Client: A tryptophan on a strand sits in the site I want to bind, with acidic helix residues elsewhere on the same surface. The target is a START-like domain-containing protein from Prevotella.

Target sequence: MSTNKKRILLEYELNANSPTVIWPLISEAGGLERWFADEVERNGNKLKFTWGTSYMNKDEKTATIIKEEKDRLIRFKWDDDDDDAAYCEMKIEIGEITNDCMLAITDFAEEGDLDSLRELWDDNMEMLHQASGI

Starting minibinder, 91 residues: MTDEEMQKEVDKLVDQIEFSLKAPRTHAGSAHQRIVGAADELMELLKTTTSPTQRAIVRAGLKEALADLKEYGSNWEVLQAAAARVEAALA

The two are predicted to dock like this:
């Protein structure tokens, strides 16, 4: 059992001033399909993500939602992650200086992987921006 | 470049490949570009490095990357192609 994963907090400014605009993009299958994965299914607290569109070029991963507060945060755990302390969380915050919302990401990786994890989230946020304008 | 510096560079590239293969929250296209890019850098290091010790370091990293590509990347033609190129470079 690995206990070496470290928590990282990443904050991204979004071009939106209402949590209700952001919430569907991070909580609903249709929203997540716009930027996070190519296909998303949600059934209760279970998420299924698919990357790739052809029969021979496709990956699937599943996750379980462990905390959800409408218009504020969603937290899930990847089903294949053996580290009980690890999770992925997306939290909506409002910036005090601007009315723009921020998306706070909490994620976990081994210390040597933290830079790569940040780069992957930077890519995810670029995809969100391209897909939704925020 | 010292042997220690080469080992650190190879370790970084191998770790990047392994992480990107296993990171289930990464868009496939972005992750695949990072994987292929890191594998290509390892192959370029092998092509341009003349020190026998450093070449052995790079070859060990390529073998580790190949194992990961075969285990985790087999569902993807682009990753299968990267594995084939690494295998050829090790031949």
């Amino acid at each position: 059992m690995s206990t070496n994963k470290k928590r990282i907090l990443l904050e991204y400014e979004l071009n939106a001033n209402s949590p209700t605009v952001i919430w569907p993009l991070i909580s609903e299958a249709g929203g997540l399909e716009r930027w996070f994965a190519d296909e998303v299914e949600r059934n209760g607290n279970k998420l299924k993500f698919t990357w790739g569109t052809s029969y021979m070029n496709k990956d699937e991963k599943t996750a379980t939602i462990i905390k959800e507060e409408k218009d504020r945060l969603i937290r899930f755990k990847w089903d294949d992650d053996d580290d009980d302390a690890a999770y992925c969380e997306m939290k909506i915050e409002i910036g005090e200086i601007t009315n723009d919302c921020m998306l706070a990401i909490t994620d976990f990786a081994e210390e040597g992987d933290l830079d790569s994890l940040r780069e992957l989230w930077d890519d995810n946020m670029e995809m969100l921006h391209q897909a939704s304008g925020i | 470049m010292t042997d220690e510096e080469m080992q650190k560079e190879v370790d970084k590239l191998v770790d990047q490949i392994e992480f990107s293969l296993k990171a289930p929250r990464t868009h496939a296209g972005s992750a695949h570009q990072r994987i292929v890019g890191a594998a290509d850098e390892l192959m370029e290091l092998l092509k341009t490095t003349t020190s026998p010790t450093q070449r052995a370091i790079v070859r060990a990293g390529l073998k580790e990357a190949l194992a990961d590509l075969k285990e985790y990347g087999s569902n993807w033609e682009v990753l299968q192609a990267a594995a084939a190129r690494v295998e050829a470079a090790l031949a």

Consultant: That is the target's Trp51, which the binder meets with its loops, while binder helices 1 and 2 lie against the target helix carrying Asp113, Leu120 and Asp123. All structures and binding effects here are computed, not measured. Each variant is compared with the template, the best design so far.

Client: Would changing the binder's Trp76 to Ser likely compromise its hold?

Consultant: Yes, a weaker hold is predicted. From its loop, Trp76 rests against target Trp51, Gly52, Asn57, Lys58 and Asp59, and hydrogen bonds to Asp59. With serine, no reliable bound arrangement emerges, perhaps because so small a side chain cannot cover that patch. Trp76 stays.

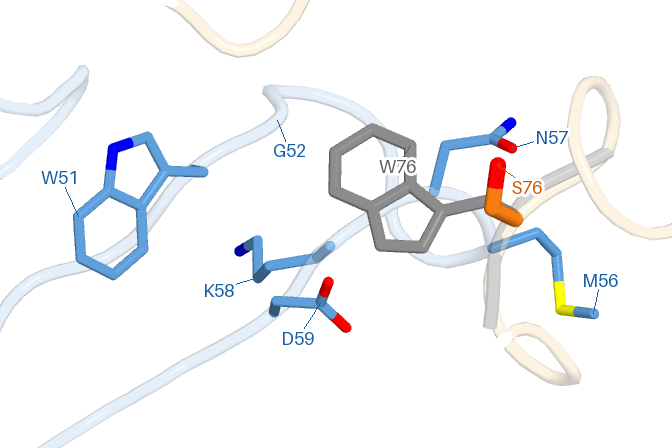
Trp76 to Ser, overlaid on the template's pose, with the old side chain gray, the new one orange, and target residues including Trp51 and Asp59 blue. Dashes in these pictures mark polar contacts in a single prediction; the discussion ignores those that don't recur across predictions.

Client: What is the expected effect of Arg25 to Ala?

Consultant: It is expected to diminish binding. This binder loop arginine lies against target Trp78, forms a salt bridge with Asp107 and makes a backbone hydrogen bond to Asn124. The alanine variant cannot be placed with confidence, so its contacts are unknown, and the template stands.

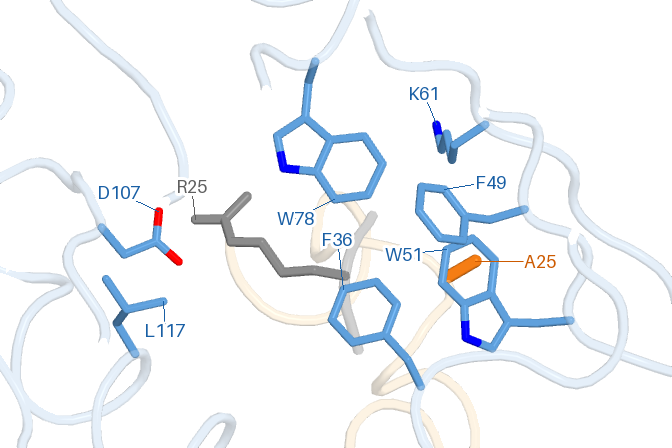
Arg25 to Ala, overlaid on the template's pose, near target Trp51, Trp78 and Asp107.

Client: I'm thinking about Arg25 to Trp instead. Worth it?

Consultant: Probably not; binding is predicted to fall. Tryptophan offers a broad ring but no charge to pair with target Asp107, and the binder's placement is again uncertain. Bulk alone seems not to be what this position needs, and the replacement is dropped.

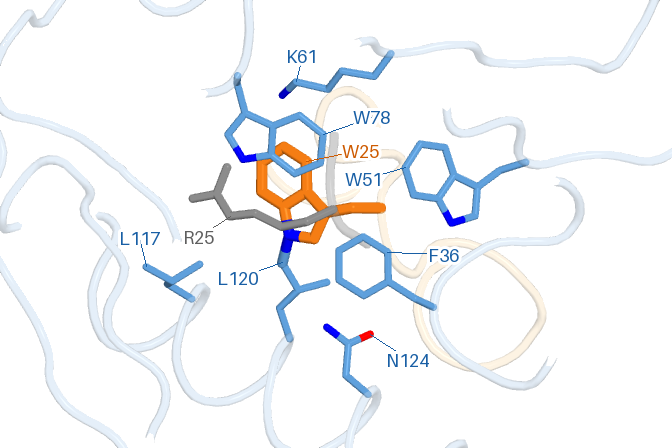
Arg25 to Trp, with target Phe36, Trp51, Trp78 and Asn124.

Client: Is the Ala23 to Phe variant a weaker or stronger partner?

Consultant: Weaker, by prediction. Ala23, in the same binder loop, only grazes target Leu120. Phenylalanine yields no dependable model of the complex. The ring may be hard to accommodate here, though no contacts confirm that. Alanine remains.

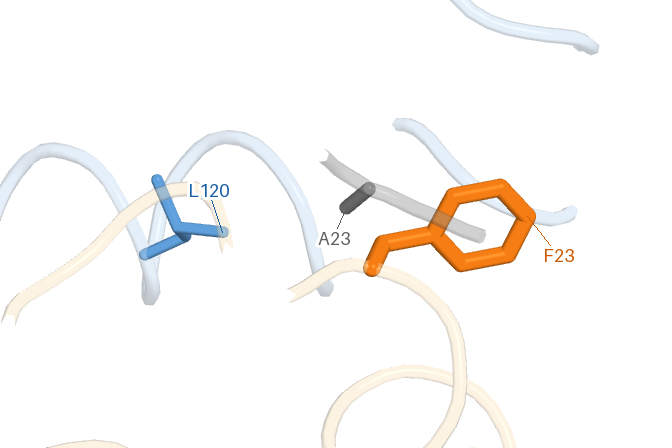
Ala23 to Phe beside target Leu120.

Client: Would Arg25 to Pro together with His27 to Lys compromise the hold?

Consultant: Unlikely; the predicted hold tightens greatly, and this variant becomes the template. Pro25 gives up arginine's contacts to sit against target Trp51 and Asp59, with a backbone hydrogen bond to Trp51. Where His27 bonds to the backbone of target Trp35 and touches Trp35 and Met127, Lys27 bonds to the backbone of target Glu33 and lies along the target's Arg34, Trp35 and Ala37.

Elsewhere, binder Glu77 gains a hydrogen bond to target Asn57, binder Thr26 loses its backbone bond to Trp51, and binder Phe19 leaves target Leu120. Proline may stiffen the loop in a useful shape while lysine reaches a new partner, but neither can be credited alone.

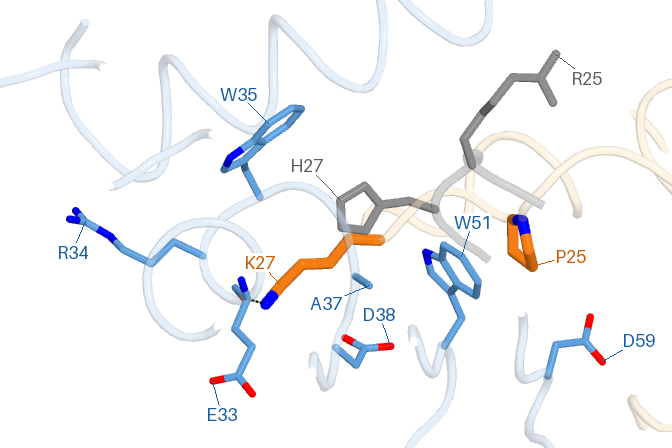
Arg25 to Pro and His27 to Lys, with target Glu33, Trp35, Trp51 and Asp59.

Client: In short, what should Asp15 to Arg do to binding?

Consultant: It is expected to enhance it. On binder helix 1, Asp15 hardly meets target Asp113, whereas arginine forms salt bridges with Glu110 and Asp113 and rests on Gly112 and Asp113. Removing a negative charge beside this acidic patch may matter as much as the new bridges. Arg15 is carried forward.

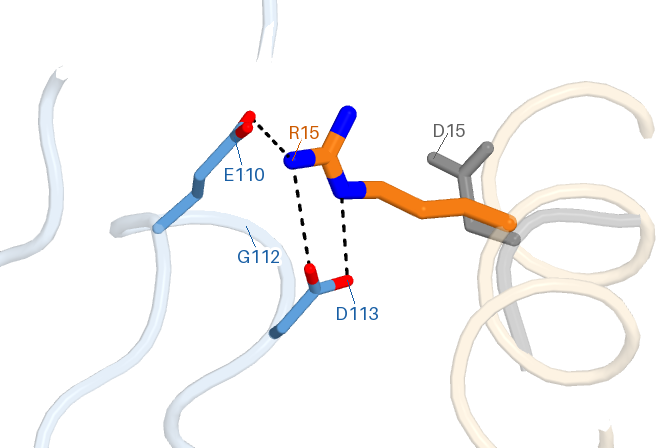
Asp15 to Arg, with target Glu110, Gly112 and Asp113.

Client: Is Phe19 to Ser worth making?

Consultant: Probably not; predicted binding falls sharply. The ring on binder helix 1 covers target Asp113, Ser116 and Leu117. Serine reaches only Asp113, with a hydrogen bond, and binder Arg15 stops packing against that residue. A polar bond seems a poor trade for the buried ring, so Phe19 stays.

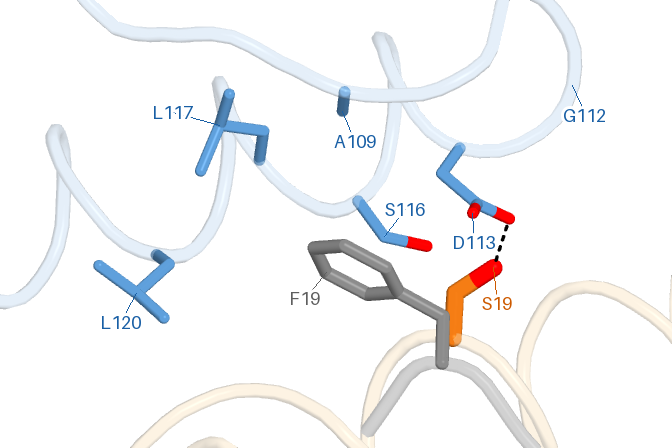
Phe19 to Ser, with target Asp113, Ser116, Leu117 and Leu120.

Client: Does Asn75 to Asp make a weaker or stronger partner?

Consultant: Weaker, as modelled, so it is left out. This binder loop residue skims target Met56, Asn57, Lys58 and Asp59, and aspartate skims all but Asp59. Repulsion between the two acids is plausible, though such light contacts settle little.

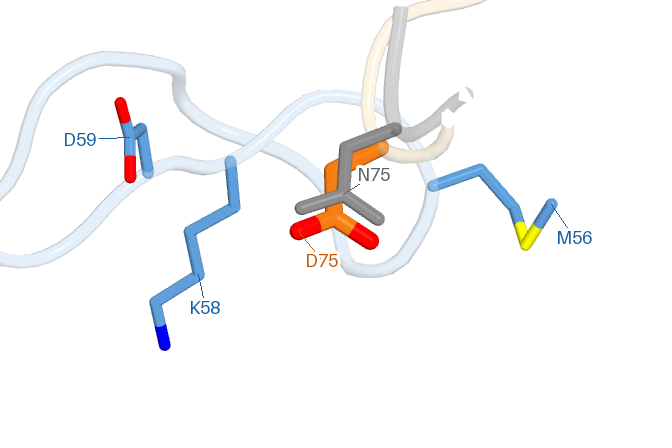
Asn75 to Asp, with target Met56, Lys58 and Asp59.

Client: Would Ser30 to Lys loosen the binder's hold?

Consultant: Unlikely; the computed hold stays about the same. On binder helix 2, Ser30 touches target Asp123 and hydrogen bonds to it. Lysine keeps the contact without the bond, while binder Lys27 shifts its packing from target Arg34 to Asp38. That hydrogen bond appears dispensable, but the template keeps serine.

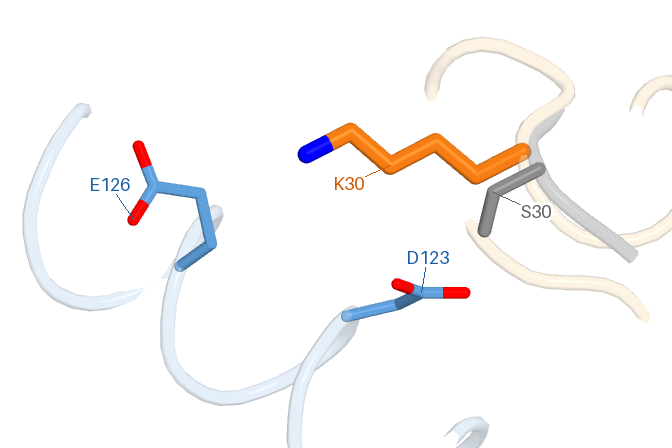
Ser30 to Lys, with target Asp123 and Glu126.

Client: What effect is expected from Lys27 to Phe?

Consultant: It is expected to diminish binding greatly. The ring contacts target Trp35, Ala37, Asp38 and Met127, but loses lysine's hydrogen bond to the Glu33 backbone and its contact with target Arg34. Binder Glu77 picks up target Met56, while binder Ser30 no longer packs against Asp123. The position seems to suit a long, charged hydrogen bond donor more than a nonpolar ring. Lys27 stays.

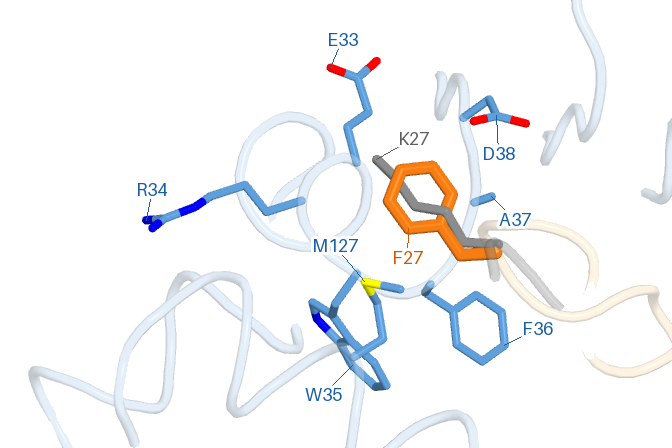
Lys27 to Phe, with target Glu33, Arg34, Trp35, Asp38 and Met127.

Client: I'm considering Lys22 to Tyr. Worth it?

Consultant: Probably not; a drop in binding is predicted. Either side chain on binder helix 1 merely brushes target Lys61. Binder Arg15 loses its packing against Asp113, but the contacts give no clear explanation. Lysine is retained.

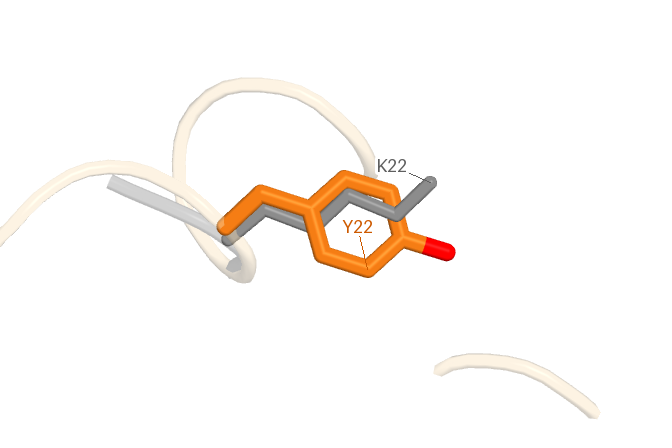
Lys22 to Tyr, with no target residue near enough to draw.

Client: Is the Phe19 to Ile variant weaker or stronger?

Consultant: Much weaker, according to the prediction. The template's ring spans target Asp113, Ser116 and Leu117, while the isoleucine variant has no trustworthy placement. Being hydrophobic is apparently not enough; a flat ring may fit this helix face better than a branched chain. The template is unchanged.

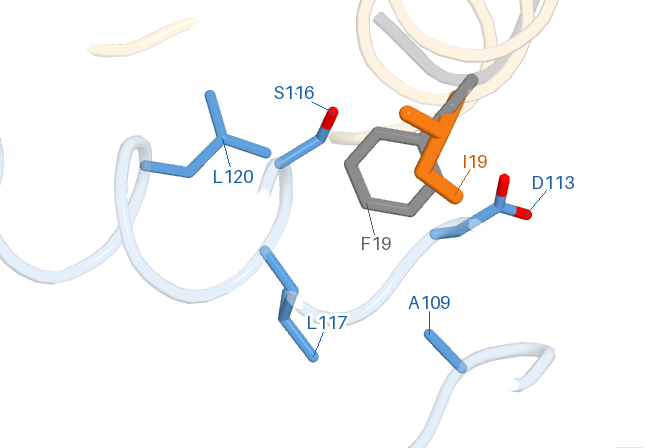
Phe19 to Ile, with target Asp113, Ser116, Leu117 and Leu120.

Client: Would Ala28 to Asn compromise the hold?

Consultant: Unlikely; it is predicted to tighten. In the binder loop, alanine scarcely reaches target Met127, and asparagine settles against it. No new hydrogen bond appears, so the benefit probably comes from extra reach. Asn28 joins the template.

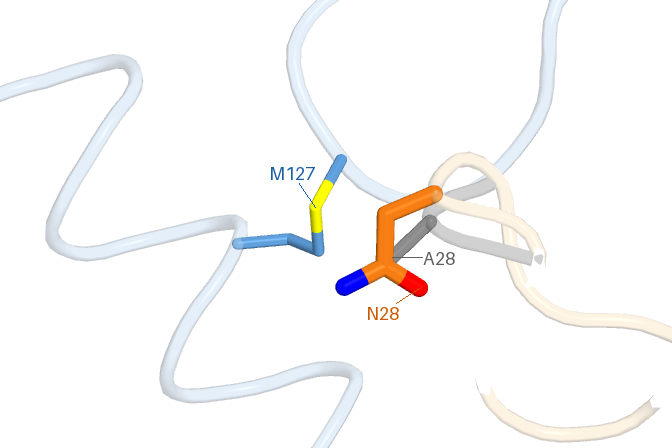
Ala28 to Asn beside target Met127.

Client: Briefly, what is the expected effect of Ser20 to Phe?

Consultant: Enhanced binding is expected. Ser20 on binder helix 1 has no consistent target contact. Phenylalanine lies against target Ser116 and Leu120, and the binder's neighbouring Phe19 regains Leu120. Covering that leucine with nonpolar side chains is the likely benefit, and Phe20 is kept.

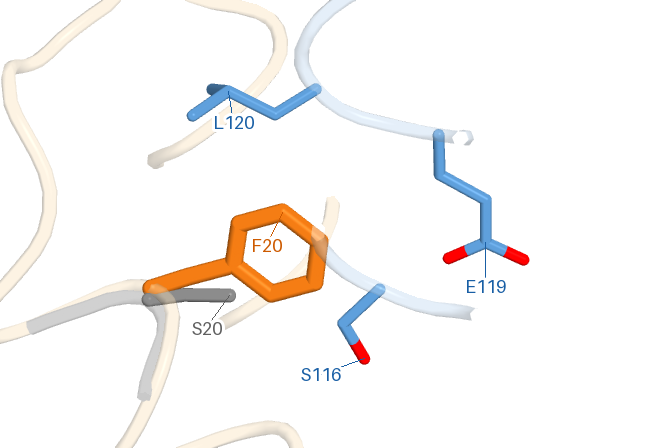
Ser20 to Phe, with target Ser116, Glu119 and Leu120.

Client: What about Phe20 to Ile? Worth it?

Consultant: Not for binding; little change is expected. Isoleucine keeps target Leu120 but not Ser116. Binder Phe19 trades Leu120 for Ala109, and binder Arg15 loses a hydrogen bond to the backbone of target Gly112. Either hydrophobic side chain seems able to cover Leu120. Phe20 remains in the template.

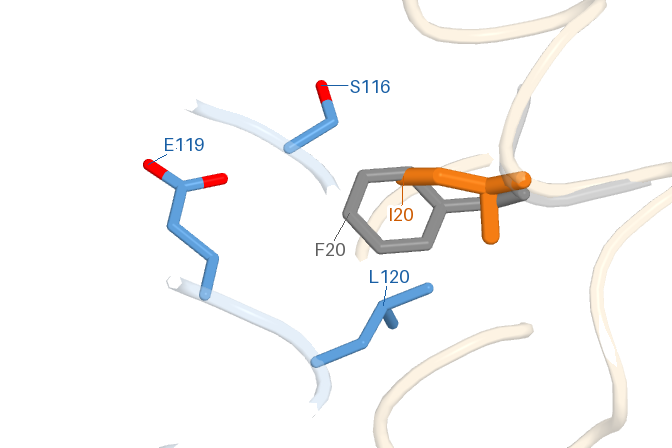
Phe20 to Ile, with target Ser116, Glu119 and Leu120.

Client: With both Arg15 to Gly and Lys22 to His, is the binder a weaker or stronger partner?

Consultant: Apparently neither, as computed. Glycine gives up the salt bridges to target Glu110 and Asp113 and the bond to Gly112, leaving a faint contact with Asp113. Binder His22, like lysine, only grazes target Lys61. This suggests that avoiding aspartate at position 15 matters more than the bridges, although histidine could be masking a loss. Neither replacement is adopted.

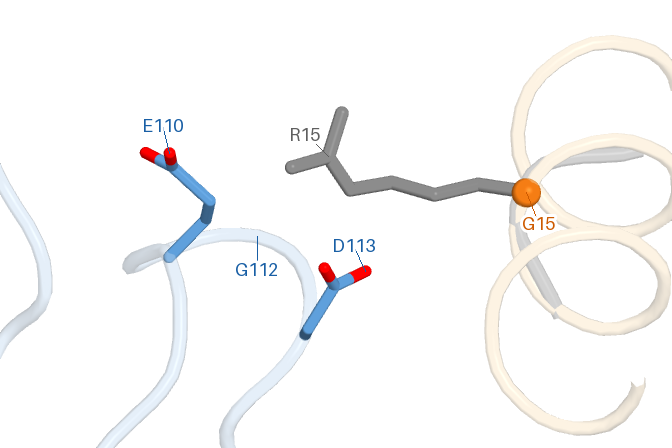
Arg15 to Gly, with target Glu110, Gly112 and Asp113.

Client: Would the binder's Phe19 to Leu plus Arg34 to Asn compromise its hold?

Consultant: Yes, severely, the prediction says. Leu19 keeps target Asp113 and Ser116 but loses Leu117 and Leu120. On binder helix 2, Asn34 offers a hydrogen bond to target Glu119 in place of salt bridges with Glu119 and Asp123. Binder Arg15 also loses its Gly112 bond, and binder Lys27 loses its contact with target Arg34 and a salt bridge to Asp38. Reduced packing and lost charge pairing may both contribute, and their shares cannot be separated. Both replacements are dropped.

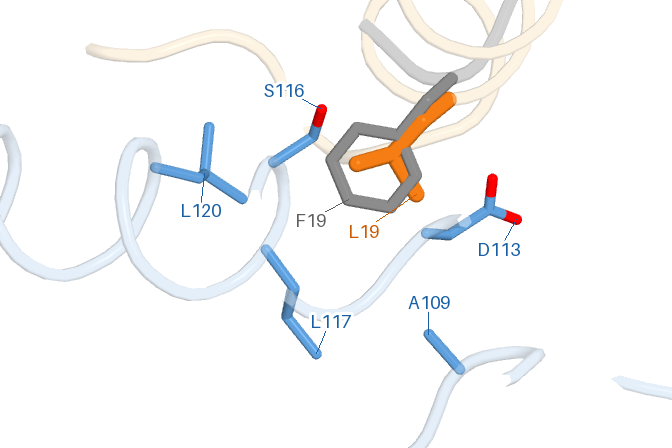
Phe19 to Leu, with target Asp113, Ser116, Leu117 and Leu120.

Client: Which design ranks best overall?

Consultant: The one combining Asp15 to Arg, Ser20 to Phe, Arg25 to Pro, His27 to Lys and Ala28 to Asn, which is predicted to bind far better than the start.

Its sequence: MTDEEMQKEVDKLVRQIEFFLKAPPTKNGSAHQRIVGAADELMELLKTTTSPTQRAIVRAGLKEALADLKEYGSNWEVLQAAAARVEAALA

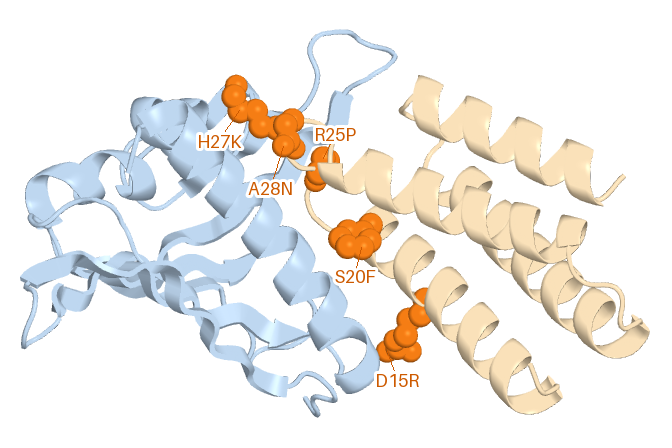
The final complex, with the target pale blue, the binder pale orange and side chains that differ from the start as orange spheres.

Client: So what does this target want from a binder?

Consultant: The predictions favor nonpolar cover for the target helix around Leu117 and Leu120, with phenylalanine at binder position 19 and either phenylalanine or isoleucine at 20. Around target Trp51 and Asp59, they favor the binder's large Trp76, and Pro25 in combination with Lys27, which reaches target Glu33 and Asp38. Binder Asn28 adds contact with target Met127. The binder's Arg34 pairs with target Glu119 and Asp123, though its own contribution is not isolated.

Binder position 30 accepts serine or lysine, and position 15 appears to tolerate losing its salt bridges. The predictions disfavor aspartate at 15 or 75, near the target's acids, as well as serine or isoleucine at 19, serine at 76, alanine or tryptophan at 25, tyrosine at 22, and phenylalanine at 23 or 27.